Engineer: The target is the metal binding domain of Ada from Alphaproteobacteria, with this sequence: MSSPLQNRVTPFGDIAAVSARGGMMGNRGGRLHGPERRLGRRRWASKAWICCELAFRGRQRVVMGESYTELFFLDEAVALAAGHRPCFECRRREARAFAAAWAEAFDLPAPPRAPAMDARLHAERLGPRRRGAPAALPEGAMFAVGAQAFLRVGEGAQAWSWSGYGACAPAPEVMAEILTPPAMVAALRHGFRPRLHPSAEAG

The starting design is an 81-residue minibinder: DRERRIAELEARQREALNRNNRSGLPITDAHVAFLVWAFMLQDPGVRDPAELERQVRRQGRAARLSREAIALLVEIVRLMR

Where do they meet?

Analyst: All structures here are computed models, and the binding outcomes are predictions drawn from them rather than measurements. The binder's second helix lies across target strand residues F143, V145, Q148 and F150, and reaches the target loop around A167 and A169. A binder loop meets target R131, M175 and A176, while the third helix sits near target Q148 and W160.

Engineer: What does H31Q do in the binder's second helix?

Analyst: It is predicted to be strongly deleterious. H31 rests against target V145 and V174 and hydrogen bonds to the M175 backbone. Glutamine can also form hydrogen bonds, but this mutant has no reliable placement on the target.

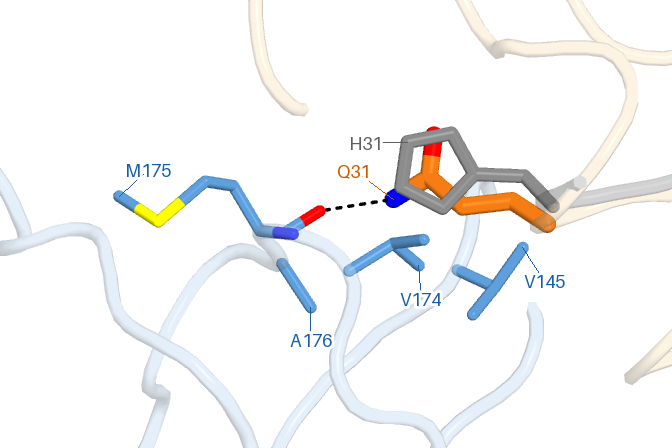
H31Q beside target V145, V174 and M175, with the old side chain gray, the new one orange and target residues blue. These views use one predicted model apiece and draw its polar contacts as dashes; a bond that most other predictions lack is treated as absent in the text.

Engineer: And the shorter amide, H31N?

Analyst: It too is far inferior by the score, with no dependable pose. Neither amide seems to substitute for a ring that combines packing with a hydrogen bond, so H31 stays.

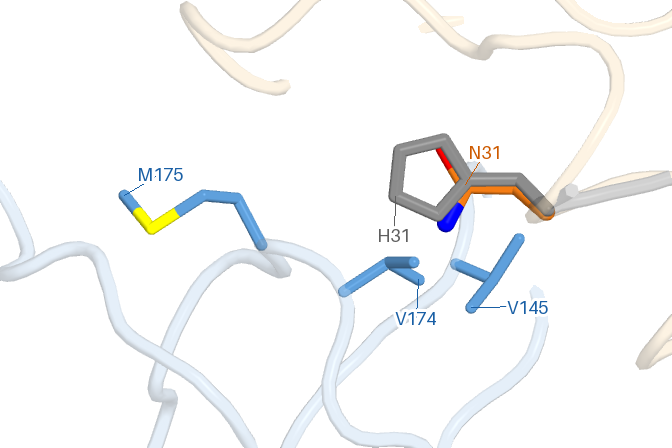
H31N with target V145, V174 and M175.

Engineer: What about Q42N, further along that helix?

Analyst: The replacement is predicted to be neutral. Both side chains only graze target G166 and A167. Binder Q59 loses its hydrogen bond to the target W160 backbone at no apparent cost. The parent sequence is unchanged.

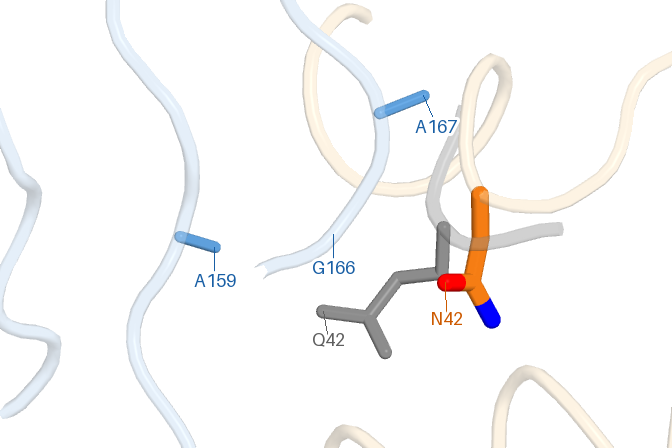
Q42N near target A159, G166 and A167.

Engineer: Suppose L41W in the second helix comes with A62S in the third.

Analyst: This mutant is predicted to bind better and becomes the parent sequence. The contacts don't explain why. L41's backbone hydrogen bond with target A167 gives way to a faint touch, and position 62 goes from brushing target W160 and W162 to brushing only W162. Neither replacement can be credited alone.

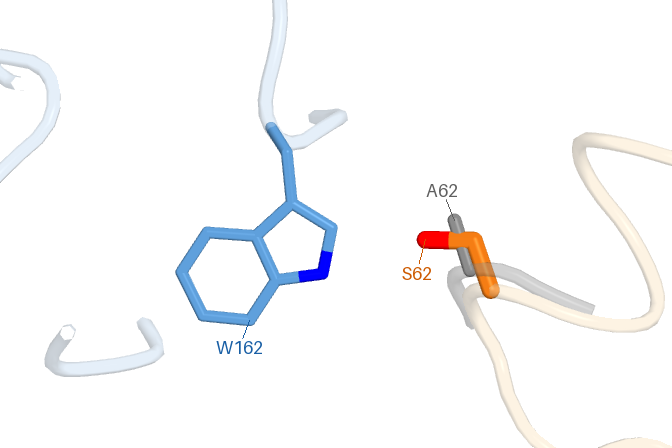
A62S next to target W162.

Engineer: On that background, how does Q42I fare?

Analyst: The modelled interaction gets stronger, and I42 is carried forward. In the parent, Q42 has a backbone hydrogen bond with target A167. Isoleucine instead packs against target A159 and S161, suggesting that a branched nonpolar side chain suits this spot. Binder W41 takes up the A167 bond, while W37 gains contact with target A167 and Q59 with target S161.

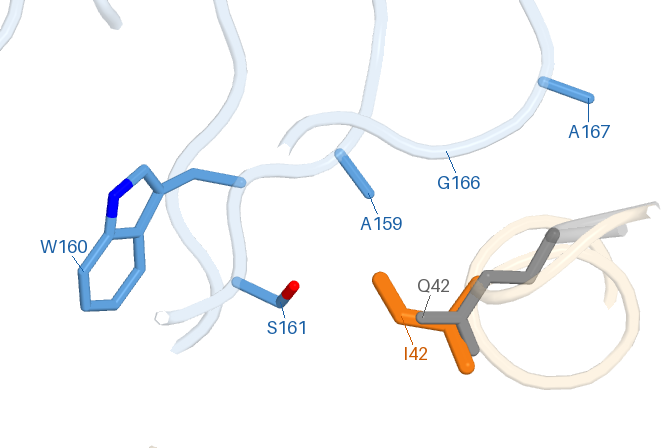
Q42I among target A159, S161 and A167.

Engineer: What happens with L25Y in the binder loop?

Analyst: It is predicted to bind worse, so leucine stays. L25 touches target R131, M175 and A176, whereas tyrosine keeps only R131, perhaps because its ring fits poorly. The backbone hydrogen bonds from binder S23 to target R131 and binder W41 to target A167 also disappear.

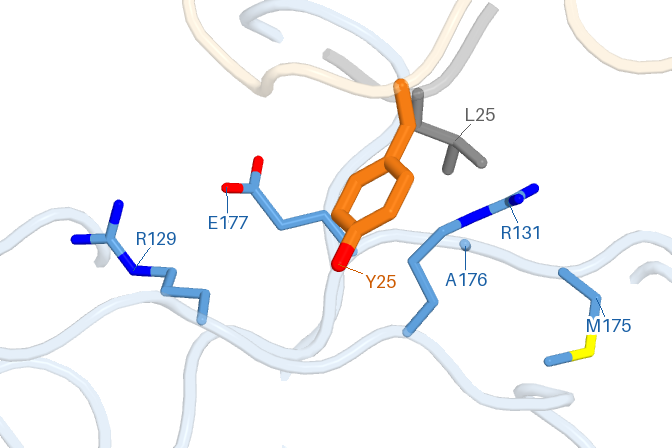
L25Y with target R131, M175 and A176.

Engineer: Back at position 31, what about H31R?

Analyst: The prediction is strongly deleterious. The mutant cannot be placed with confidence, and a long, charged arginine may not fit where histidine lies against target V145 and V174.

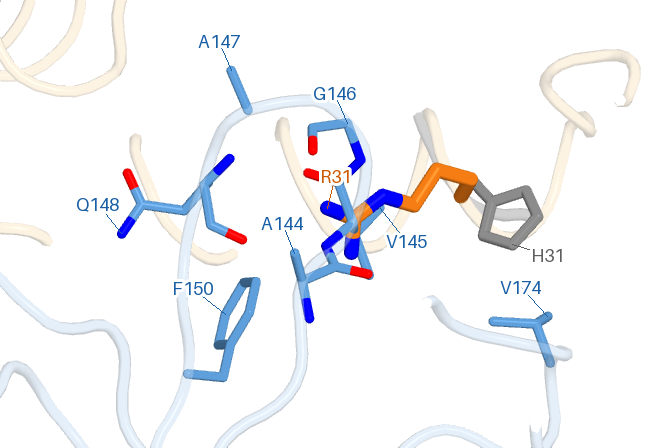
H31R overlaid on the parent's pose, near target V145, Q148 and V174.

Engineer: And a nonpolar residue, H31L?

Analyst: The modelled interaction gets much weaker. Leucine still meets target V145 and V174 and adds A176, but cannot make the hydrogen bond to the M175 backbone. Contacts shift elsewhere too. Taken with the amides and arginine, this suggests the site needs histidine's shape and polarity together, and the parent sequence keeps it.

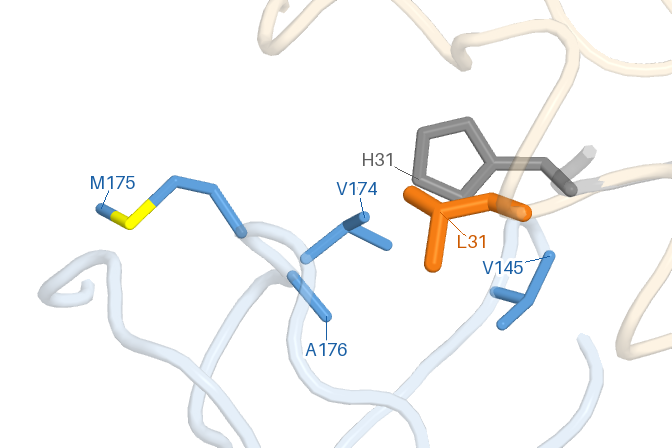
H31L against target V145, V174, M175 and A176.

Engineer: How does L25R do together with W37A in the second helix?

Analyst: The pair is far inferior by the score and is dropped. In the parent, L25 lies against target R131, M175 and A176, and W37 covers target A167 and A169. The mutant has no trustworthy pose. Charge repulsion from R131, loss of the large ring, or both could be responsible.

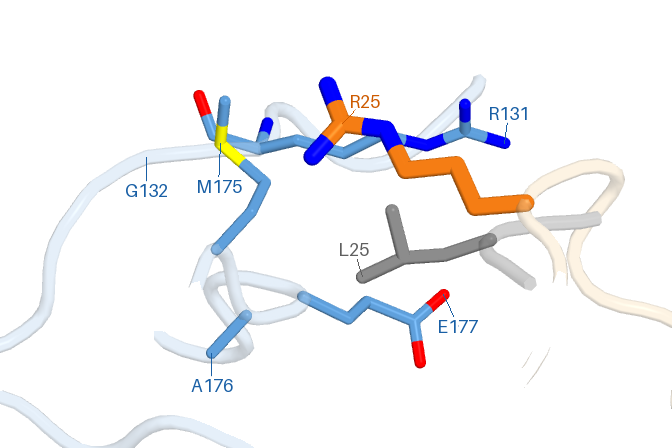
L25R overlaid on the parent's pose, beside target R131, M175 and A176.

Engineer: What if L25V is combined with the reversion W41L?

Analyst: Predicted binding is about the same, and the parent sequence stands. Valine keeps leucine's target partners, R131, M175 and A176, so a smaller aliphatic group appears tolerable. L41 retains the backbone bond with target A167 and picks up A169, while binder W37 loses contact with both. These changes may offset each other.

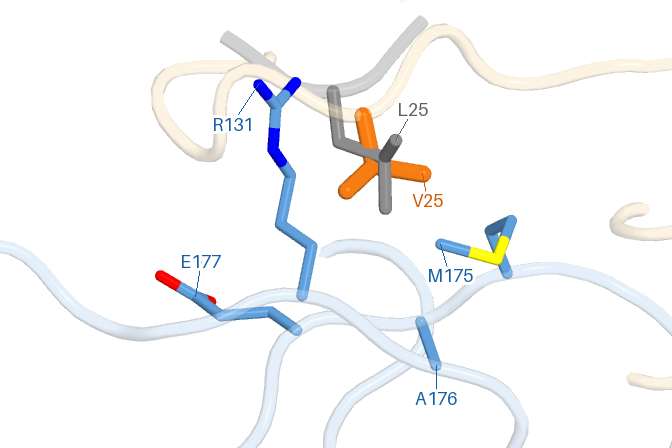
L25V with target R131, M175 and A176.

Engineer: What does F34Q do in the second helix?

Analyst: It is predicted to bind far worse. F34 sits on a hydrophobic patch of target V145, F150 and P172, and with glutamine no convincing complex emerges. A polar amide probably covers that surface poorly. F34 is retained.

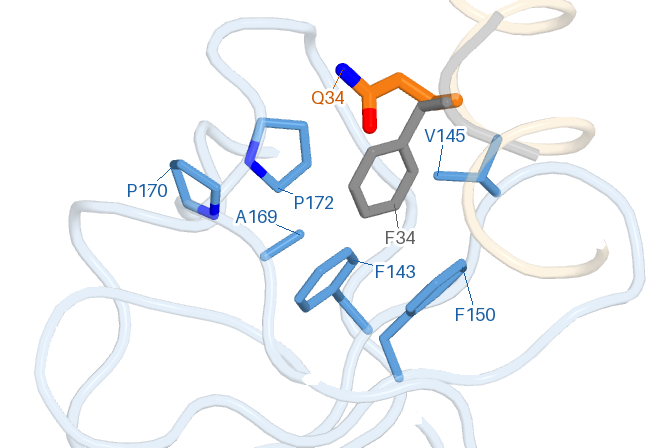
F34Q overlaid on the parent's pose, among target F143, V145, F150 and P172.

Engineer: And F39Y, on the same helix?

Analyst: That replacement is predicted to be beneficial and joins the parent sequence. Tyrosine preserves phenylalanine's packing against target Q148 and adds a hydrogen bond to it, presumably through the hydroxyl. Binder A63 also gains contact with Q148. This seems to outweigh losses elsewhere, including binder W41's bond with target A167 and I42's packing against target A159.

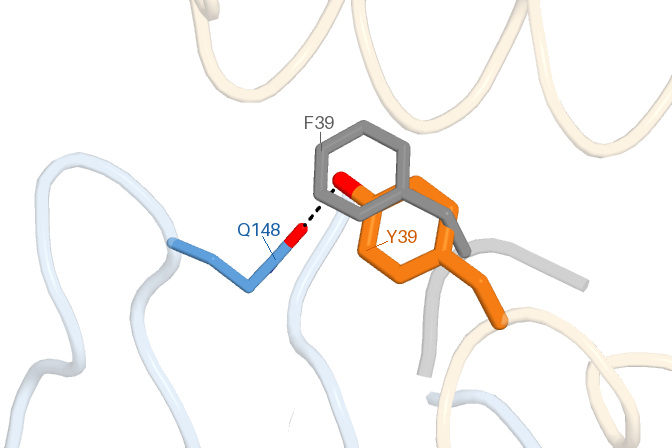
F39Y beside target Q148.

Engineer: In the third helix, what about S62W?

Analyst: The modelled interaction becomes far weaker, so serine stays. In the current parent, S62 hydrogen bonds to the backbone of target W162. Tryptophan leaves the binder's placement uncertain, possibly because it is too bulky for so close an approach.

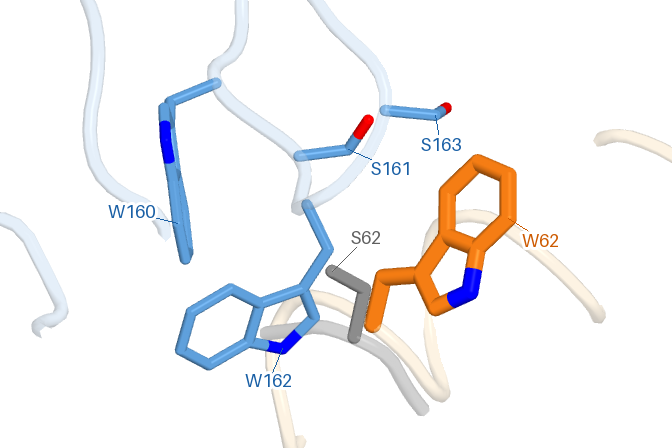
S62W near target W160, S161 and W162.

Engineer: How does W41M compare?

Analyst: It comes out neutral in the predictions and is not adopted. W41 only skims target A167, while methionine packs against it and restores the backbone hydrogen bond. Binder W37 trades target C168 for P170. The added contacts bring no evident advantage.

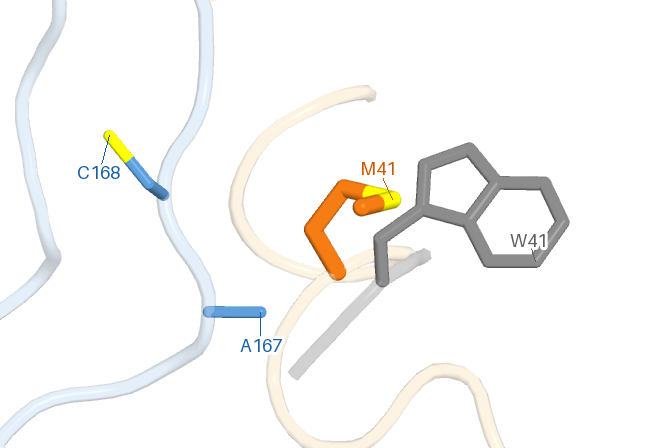
W41M with target A167 and C168.

Engineer: What about W37V and Y39M together?

Analyst: This mutant is far inferior by the score, and both aromatics stay. W37 rests on target C168 and A169, but valine makes no lasting contact. Methionine gives up Y39's hydrogen bond and scarcely reaches target Q148. Both losses plausibly matter, though their shares cannot be separated.

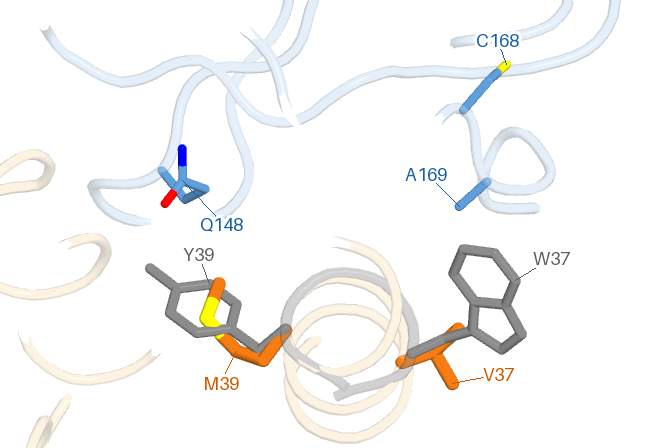
W37V and Y39M with target Q148, C168 and A169.

Engineer: Between those positions, what does A38E do?

Analyst: It is predicted to be strongly deleterious, and alanine is kept. A38's methyl group lies against target F150, whereas the mutant has no well-defined pose. Glutamate likely brings too much bulk, an unfavorably buried charge, or both.

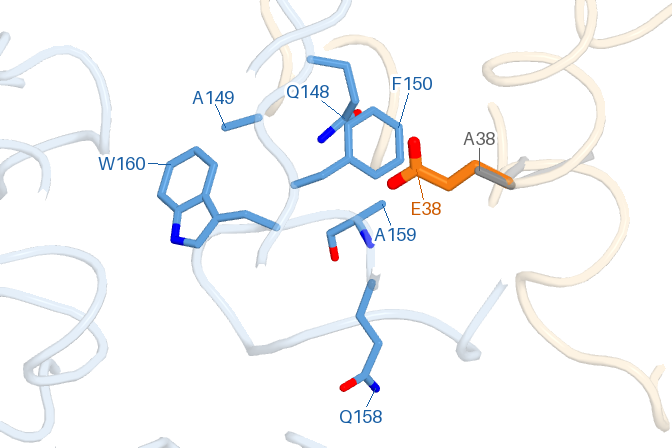
A38E overlaid on the parent's pose, near target Q148, F150 and A159.

Engineer: And S62M?

Analyst: Predicted binding is worse. Methionine packs against target W162 and bonds to it through the binder backbone, but lacks serine's hydroxyl. Alongside the tryptophan result, this suggests that a small side chain fits position 62 better.

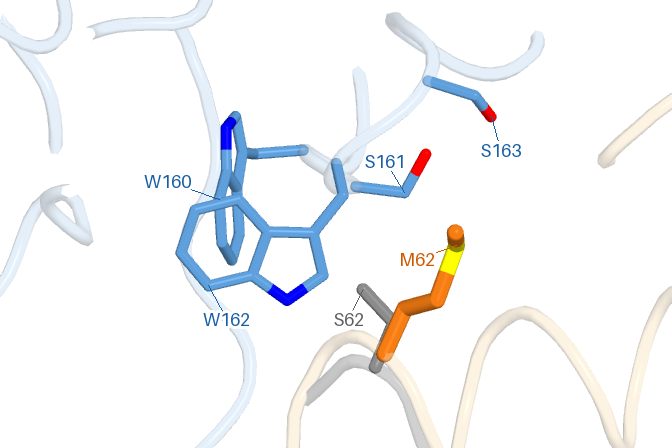
S62M beside target W160, S161 and W162.

Engineer: Which design is best overall?

Analyst: The one carrying F39Y, L41W, Q42I and A62S. It is predicted to bind far better than the start, with a confidently modelled interface: DRERRIAELEARQREALNRNNRSGLPITDAHVAFLVWAYMWIDPGVRDPAELERQVRRQGRSARLSREAIALLVEIVRLMR

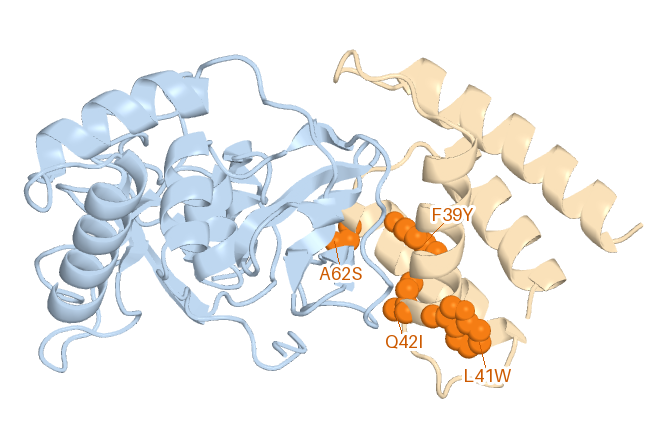
The final complex, with the target pale blue, the binder pale orange and side chains that differ from the start as orange spheres.

Engineer: So what does this target want from a binder?

Analyst: The predictions favor a helix that covers the target's hydrophobic strands and supplies well-placed hydrogen bonds. Binder H31 pairs ring packing with a bond to the target M175 backbone, F34 covers the patch around target V145 and F150, and L35 and the small A38 also meet F150. Tyrosine at 39 both packs against and bonds to target Q148. The large W37 appears useful against the target loop, although it is only replaced alongside other residues.

Around that core, they favor an aliphatic residue at binder position 25, isoleucine over glutamine at 42, and a small residue such as serine at 62, while position 41 seems to accept several large nonpolar side chains. They disfavor amides, arginine or leucine at 31, a polar amide at 34, glutamate at 38, tyrosine at 25, bulk at 62, and removing the rings at 37 and 39 together.